Design review of a nanobody against a Gemmatimonadota zinc ribbon protein

The target was the C4-type zinc ribbon domain-containing protein from Gemmatimonadota: MHPQLALLLELQDLRTQYRELETEPRAEEVEEEHFNIDISQAKEDLAEKIADLEEALEPPVRRRYRRVAKSMNRVVAPVINGVCYGCFVSIPTAAARDQDPNEELQSCENCGRFIYILR

The starting nanobody, numbered sequentially along its chain, was: QVKLQQSGGGLVQPGGSLRLSCAASESISDVLSIGWYRQAPGNQRELVATIIASVVIIYADSVKGRFTISRDNAKNTVYLQMNNLEPGDTAVYYCNLKEWRVGGKRPQYWGQGTQVTVSS

The predicted pose of the binder on its target:
């Protein structure tokens, strides 16, 4: 797997965790007085980890990541049987003879997301 | 506050192998990165290999397939196994640890350096 793709997958996981903390319902409203600092701290810790991993991206990859992240919640989409599961459009992917297709960093030609190719 | 104690290194012939070690005074299980840099005389310090977020391994192109980074979290130690050494690998090797950012600050620590010399 391309190291930049591995970083992007980790970034996507952290961004999902951050969004889940923003949408936690009712229980947070009732108990917020007892652990409000803990929830705020968890969100801040995630935001700082996201920023650290963004800086670990190579500059061209980081520029594309920022463009995708502005308009889309998921920055990496799986491709299954030639279909991008970010936009659900069939796309061409490079066929590697003896190589893992994820050894190259690729993007969906339709939606612009980075892609993780599954078999 | 984190101390990095390096060991290993030395003089080796081309084609030889060495293993570098770096022991941290604190846990390395939840850090931004831990890895190895090198600096030859007259050059800038360059990345050799690093482990990011405990899961992503990056190698410099010049060492891919020859060097292997690994770690032992129980011993707070990171290793660099260097195989098929070439004269161009001659440098001072430095262990580096970066903690996750906290309050906009990212603590970074360096080992004392270890000389590796590849000479016929």
């Amino acid at each position: 797997m391309h190291p930049q793709l591995a970083l992007l997958l980790e970034l996507q996981d952290l961004r999902t965790q951050y969004r889940e903390l923003e949408t936690e319902p009712r229980a947070e409203e009732v108990e917020e007085e007892h652990f409000n600092i803990d929830i705020s701290q968890a969100k801040e810790d995630l935001a700082e980890k996201i920023a650290d991993l963004e800086e670990a991206l190579e500059p061209p990859v980081r520029r594309r990541y920022r463009r995708v992240a502005k308009s889309m919640n998921r920055v990496v989409a799986p491709v299954i049987n030639g279909v991008c599961y970010g936009c659900f459009v069939s796309i061409p992917t490079a066929a590697a003879r003896d190589q893992d297709p994820n050894e190259e960093l690729q993007s969906c030609e339709n939606c612009g997301r980075f892609i993780y190719i599954l078999r | 506050q984190v101390k990095l104690q390096q060991s290993g290194g030395g003089l080796v012939q081309p084609g030889g192998s060495l293993r570098l070690s770096c022991a941290a005074s604190e846990s390395i299980s939840d850090v931004l990165s831990i890895g190895w840099y090198r600096q030859a005389p007259g050059n800038q310090r360059e990345l050799v290999a690093t482990i990011i977020a405990s899961v992503v391994i990056i190698y410099a192109d010049s060492v891919k397939g020859r060097f292997t980074i690994s770690r032992d979290n129980a011993k707070n130690t990171v290793y660099l196994q260097m195989n098929n050494l070439e004269p161009g690998d001659t440098a001072v090797y430095y262990c580096n640890l970066k903690e996750w950012r906290v309050g906009g600050k990212r603590p970074q620590y360096w080992g004392q350096g270890t000389q590796v010399t590849v000479s016929s």

All structures and binding outcomes described here were computed, and none was measured.

Against the starting design, which served as the first baseline, Arg106Asn was predicted to leave the nanobody a far poorer binder. Arg106, in CDR3, had formed salt bridges with the target's Asp52 and Glu55, and the variant could not be placed reliably on the target. Asparagine is short and neutral, so it probably lacked both the reach and the charge for this acidic stretch of helix.

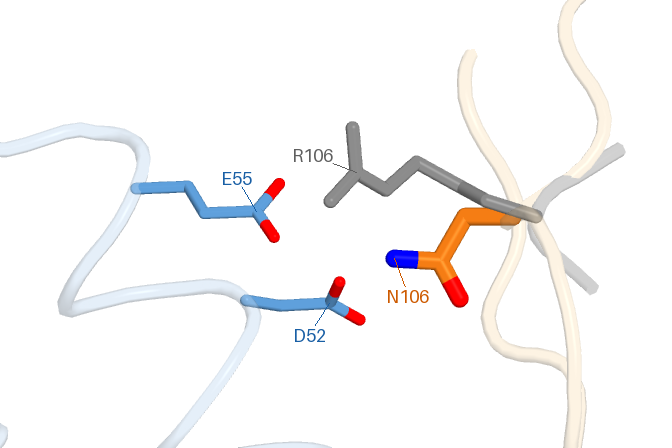
Arg106Asn laid onto the baseline pose, with the old side chain gray, the new one orange, and the target's Asp52 and Glu55 blue. Dashes in these pictures mark polar contacts in a single prediction; the description keeps to bonds found in a majority of the models.

Arg106Ser sent predicted binding sharply down from the baseline. The salt bridges to the target's Asp52 and Glu55 were again given up, and no dependable binding mode emerged. A small hydroxyl group was apparently no substitute for a positive charge.

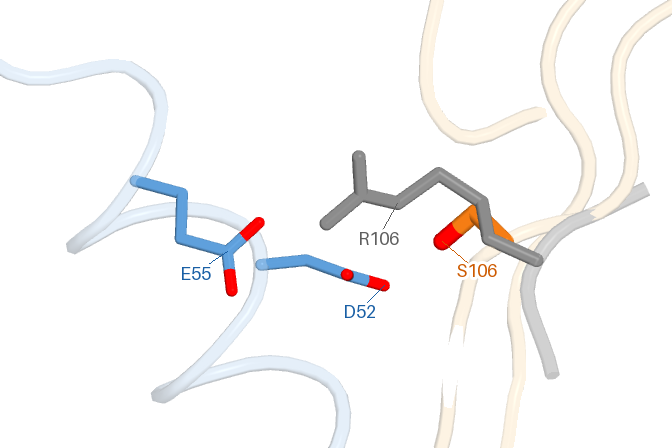
Arg106Ser laid onto the baseline pose beside the target's Asp52 and Glu55.

Predicted affinity after Ile52Asn and Val56Ile, both in CDR2, was greatly reduced. Ile52 had rested against the target's Leu7, and Val56 against its Pro3, Ala6 and Leu7. The variant's position was uncertain. A polar amide may have suited this nonpolar patch badly, or the larger isoleucine may have crowded it, but the effects could not be separated.

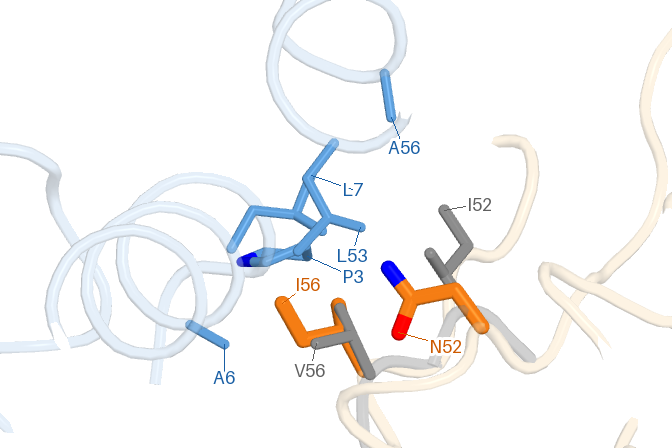
Ile52Asn and Val56Ile laid onto the baseline pose, with the target's Pro3, Ala6, Leu7, Leu53 and Ala56.

What Leu32Val and Gly104Asn produced was weaker predicted binding than the baseline. Leu32 in CDR1 had lain against the target's Asp52, while Gly104 in CDR3 had made a backbone hydrogen bond to its Glu48. No reliable complex was obtained. Valine has less reach than leucine and asparagine less backbone freedom than glycine, so either could have contributed.

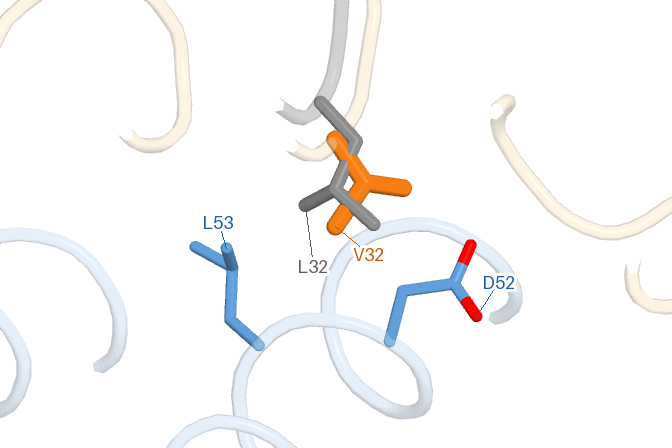
Leu32Val beside the target's Asp52 and Leu53.

Given Ile57Lys and Arg106Asn, the variant was expected to fall far short of the baseline in binding. Ile57 in CDR2 had only grazed the target's Pro3, whereas Arg106 had paired with its Asp52 and Glu55. The variant had no convincing fit. Arg106Asn had been very costly alone, so this result said little about Lys57.

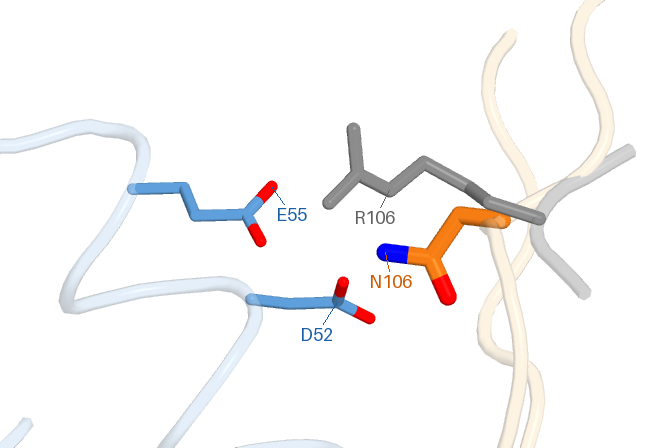
Arg106Asn from the paired variant, laid onto the baseline pose near the target's Asp52 and Glu55.

With Val102Thr and Gly103His in CDR3, predicted affinity rose, and the variant became the baseline. Position 102 still only brushed the target's Glu48, and His103 kept the backbone hydrogen bond that glycine had made to that residue. These contacts did not explain the gain. More polar side chains may have suited the acidic surroundings, but neither change was tested alone.

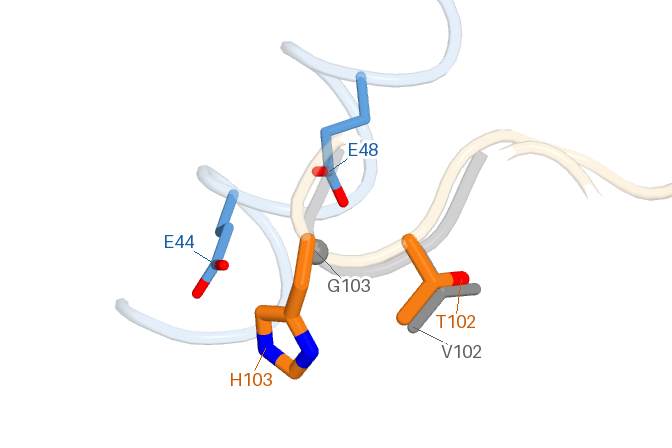
Val102Thr and Gly103His with the target's Glu44 and Glu48.

Against this new baseline, Leu32Tyr with Val56Trp was predicted to make a much poorer binder. Leu32 had sat against the target's Asp52, and Val56 against its Ala6 and Leu7. The variant could not be positioned with confidence. Large aromatic rings at such close contacts may have held the surfaces apart, though the loss could not be assigned to either site.

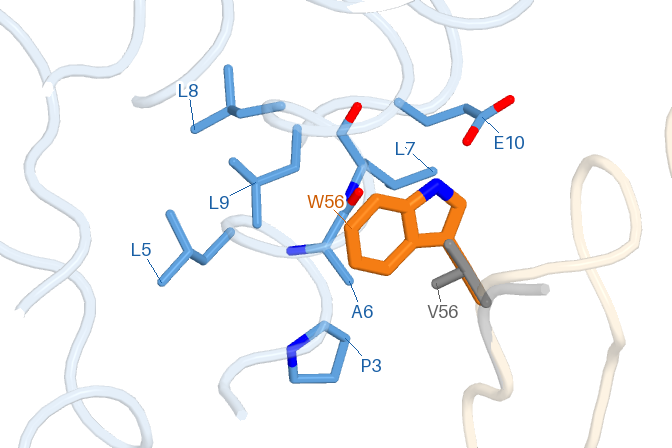
Val56Trp laid onto the baseline pose among target residues including Pro3, Ala6, Leu7 and Glu10.

Val56Ala moved predicted binding up from the baseline and was carried forward. Valine had contacted the target's Ala6 and Leu7, while alanine settled against its Pro3 and Leu7. Because this change came alone, the gain belonged to position 56. A methyl group probably let CDR2 sit more comfortably on the helix while keeping the contact nonpolar.

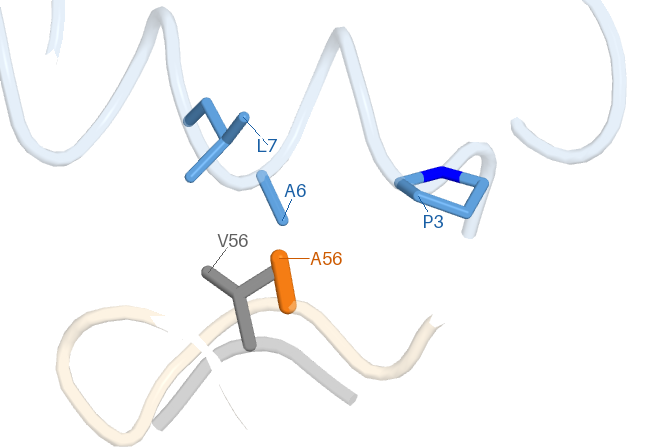
Val56Ala with the target's Pro3, Ala6 and Leu7.

Computed affinity after Asp30Leu and Arg101Tyr was far below the baseline. Asp30 in CDR1 had formed a salt bridge with the target's Lys49. Arg101 in CDR3 had leaned on the target's Glu48, made a backbone hydrogen bond to its Asp52, and formed salt bridges with its Asp52 and Glu55. Both changes removed a complementary charge, which may be why no trustworthy pose remained.

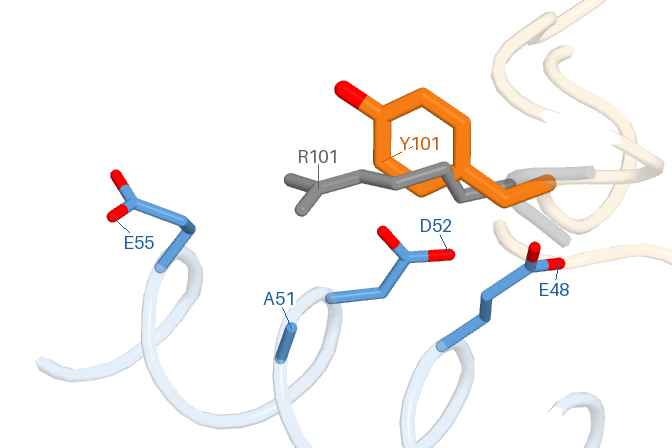
Arg101Tyr from the paired variant, with the target's Glu48, Ala51, Asp52 and Glu55.

Ala56Lys and Arg101Val produced much weaker modelled binding than the baseline. The binder's Ala56 had fitted against the target's Pro3 and Leu7, an unpromising place for a long, charged lysine. Valine, meanwhile, could not reproduce Arg101's salt bridges to the target's Asp52 and Glu55. The binding mode was unresolved, and either change could have been responsible.

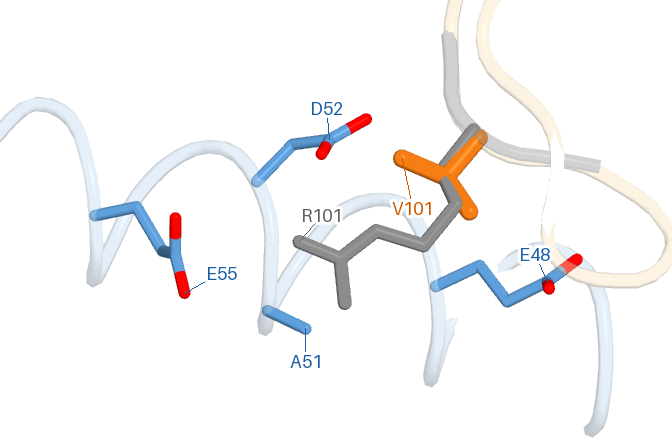
Arg101Val laid onto the baseline pose near the target's Glu48, Ala51, Asp52 and Glu55.

Given Arg101Phe alone, the variant was expected to bind far less well than the baseline. Phenylalanine kept the backbone hydrogen bond to the target's Asp52 but lost the salt bridges to its Asp52 and Glu55 and the packing against its Glu48. The binder's His103 and Gly104 also lost their backbone hydrogen bonds to Glu48. This suggested that arginine both supplied charge and held the neighbouring loop in place.

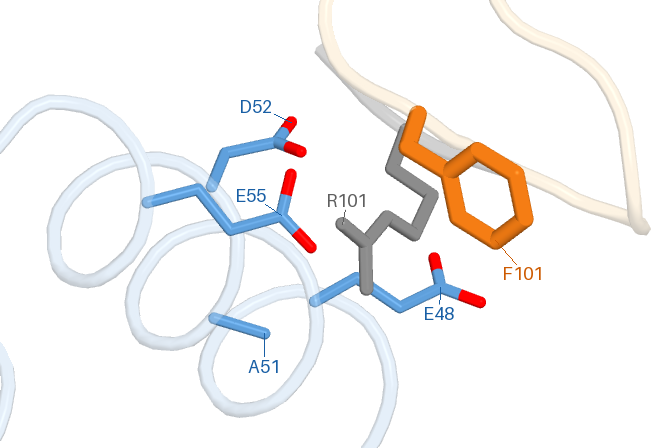
Arg101Phe with the target's Glu48, Ala51, Asp52 and Glu55.

With Arg101Tyr alone, predicted affinity fell below the baseline, though less steeply than with phenylalanine. Of arginine's contacts, only the backbone hydrogen bond to the target's Asp52 survived. The nanobody shifted, its His103 and Gly104 lost their backbone bonds to the target's Glu48, and its Arg106 lost the salt bridge to Glu55. The damage again spread along CDR3, but the contacts did not explain why tyrosine cost less.

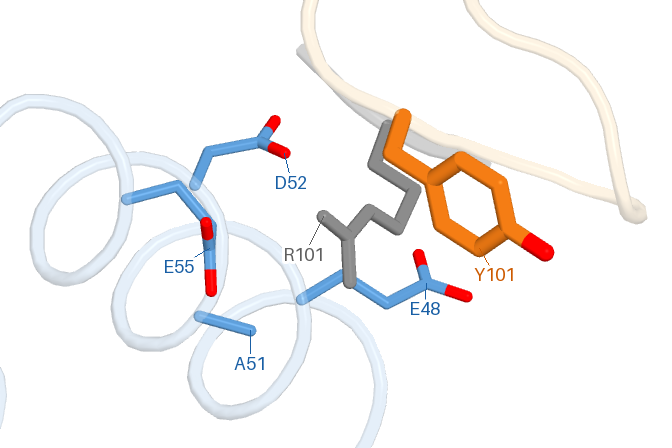
Arg101Tyr as a single change, with the target's Glu48, Ala51, Asp52 and Glu55.

Against the baseline, Asp30Ser and Val55Asp were predicted to leave a far poorer binder. Serine removed the charge that had paired with the target's Lys49. Val55 in CDR2 had lightly touched the target's Ala6, Leu7 and Glu10, so an aspartate there may have been repelled by the glutamate. With no credible pose, and neither change made alone, both explanations stayed open.

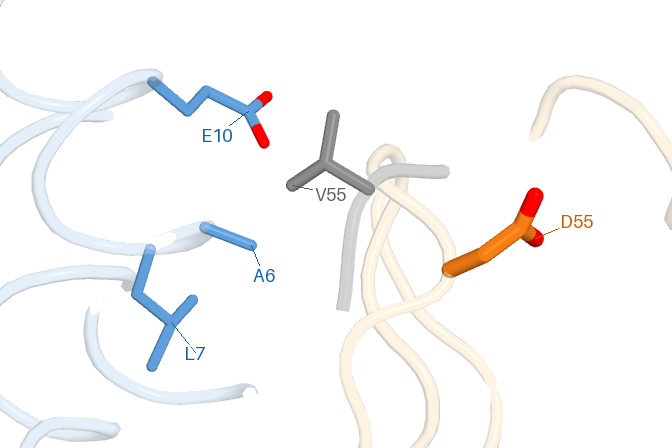
Val55Asp beside the target's Ala6, Leu7 and Glu10.

His103Thr with Arg106Tyr took predicted binding a long way down from the baseline. His103 had made a backbone hydrogen bond to the target's Glu48, and Arg106 had paired with its Asp52 and Glu55. The variant's placement was unreliable. The result agreed with the other neutral replacements at 106, although threonine may also have disturbed the loop.

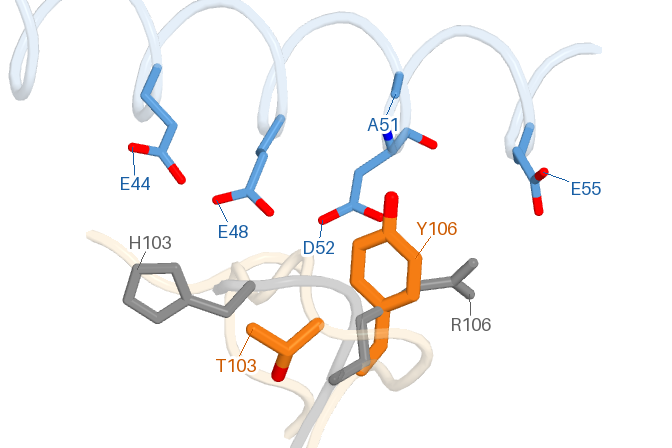
His103Thr and Arg106Tyr laid onto the baseline pose, with target residues including Glu44, Glu48, Asp52 and Glu55.

Predicted affinity after Thr102Lys and Arg106Lys was improved, and both changes entered the baseline. Lys102, like threonine, only skimmed the target's Glu48. Lys106 kept the salt bridge to the target's Glu55 but not the one to Asp52, so direct contacts did not account for the gain. Keeping a positive charge at 106 while adding another at 102 may have strengthened attraction to the acidic helix, but the credit belonged to the pair.

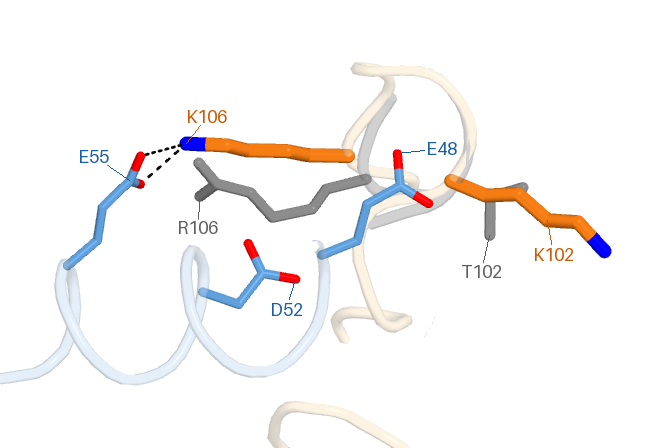
Thr102Lys and Arg106Lys with the target's Glu48, Asp52 and Glu55.

What Ala56Phe and Lys106Ile produced was far weaker computed binding than the baseline. Isoleucine could not maintain the salt bridge to the target's Glu55, and phenylalanine put a large ring where alanine had nestled against its Pro3 and Leu7. No well-defined complex emerged. Lost charge and crowding were both plausible causes, in keeping with earlier variants at these positions.

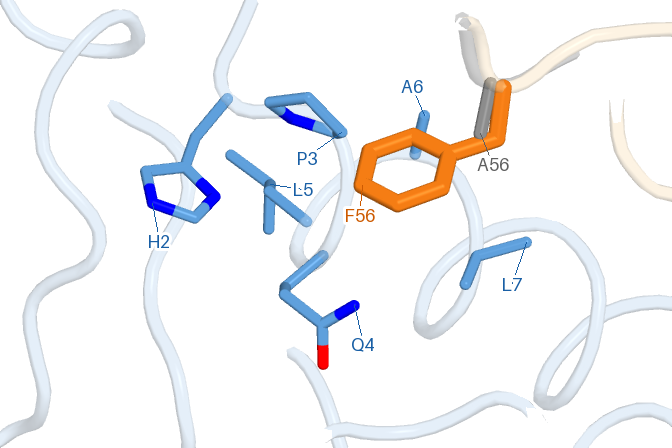
Ala56Phe laid onto the baseline pose beside the target's His2 through Leu7.

The best design overall carried Val56Ala, Val102Lys, Gly103His and Arg106Lys. It was predicted to bind far better than the starting nanobody, and its interface was modelled with confidence. Its sequence was: QVKLQQSGGGLVQPGGSLRLSCAASESISDVLSIGWYRQAPGNQRELVATIIASVAIIYADSVKGRFTISRDNAKNTVYLQMNNLEPGDTAVYYCNLKEWRKHGKKPQYWGQGTQVTVSS

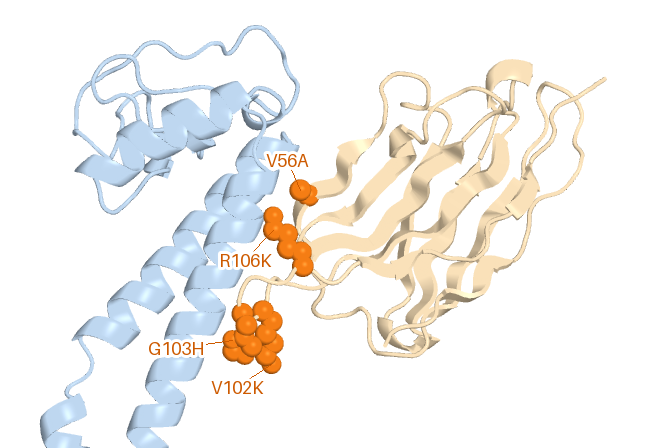
The whole final complex, with the target pale blue, the binder pale orange, and the side chains that differ from the start as orange spheres.

Above all, the predictions favored a positively charged CDR3 facing the target's acidic helix. They favored arginine at 101, paired with the target's Asp52 and Glu55, and lysine or arginine at 106 to reach Glu55. In the best design, Lys102 added charge nearby, His103 and Gly104 made backbone hydrogen bonds to the target's Glu48, and His103 also hydrogen-bonded to its Glu44. The binder's Trp100, which was never varied, lay across the target's Lys49, Asp52 and Leu53. From CDR1, the acidic Asp30 paired with Lys49 and Leu32 rested on Asp52.

In CDR2, the predictions favored nonpolar side chains of modest size: Ile52 against the target's Leu7 and Ala56, Val55 against its Glu10, and a small alanine at binder position 56 against its Pro3 and Leu7. The clearest things to avoid were neutral residues at binder position 106 and aromatic replacements at 101. Bulk or charge at 56, a polar residue at 52, an acid at 55, and replacements at 30, 32 or 104 also accompanied predicted losses, but only in paired changes, so those cautions were less certain.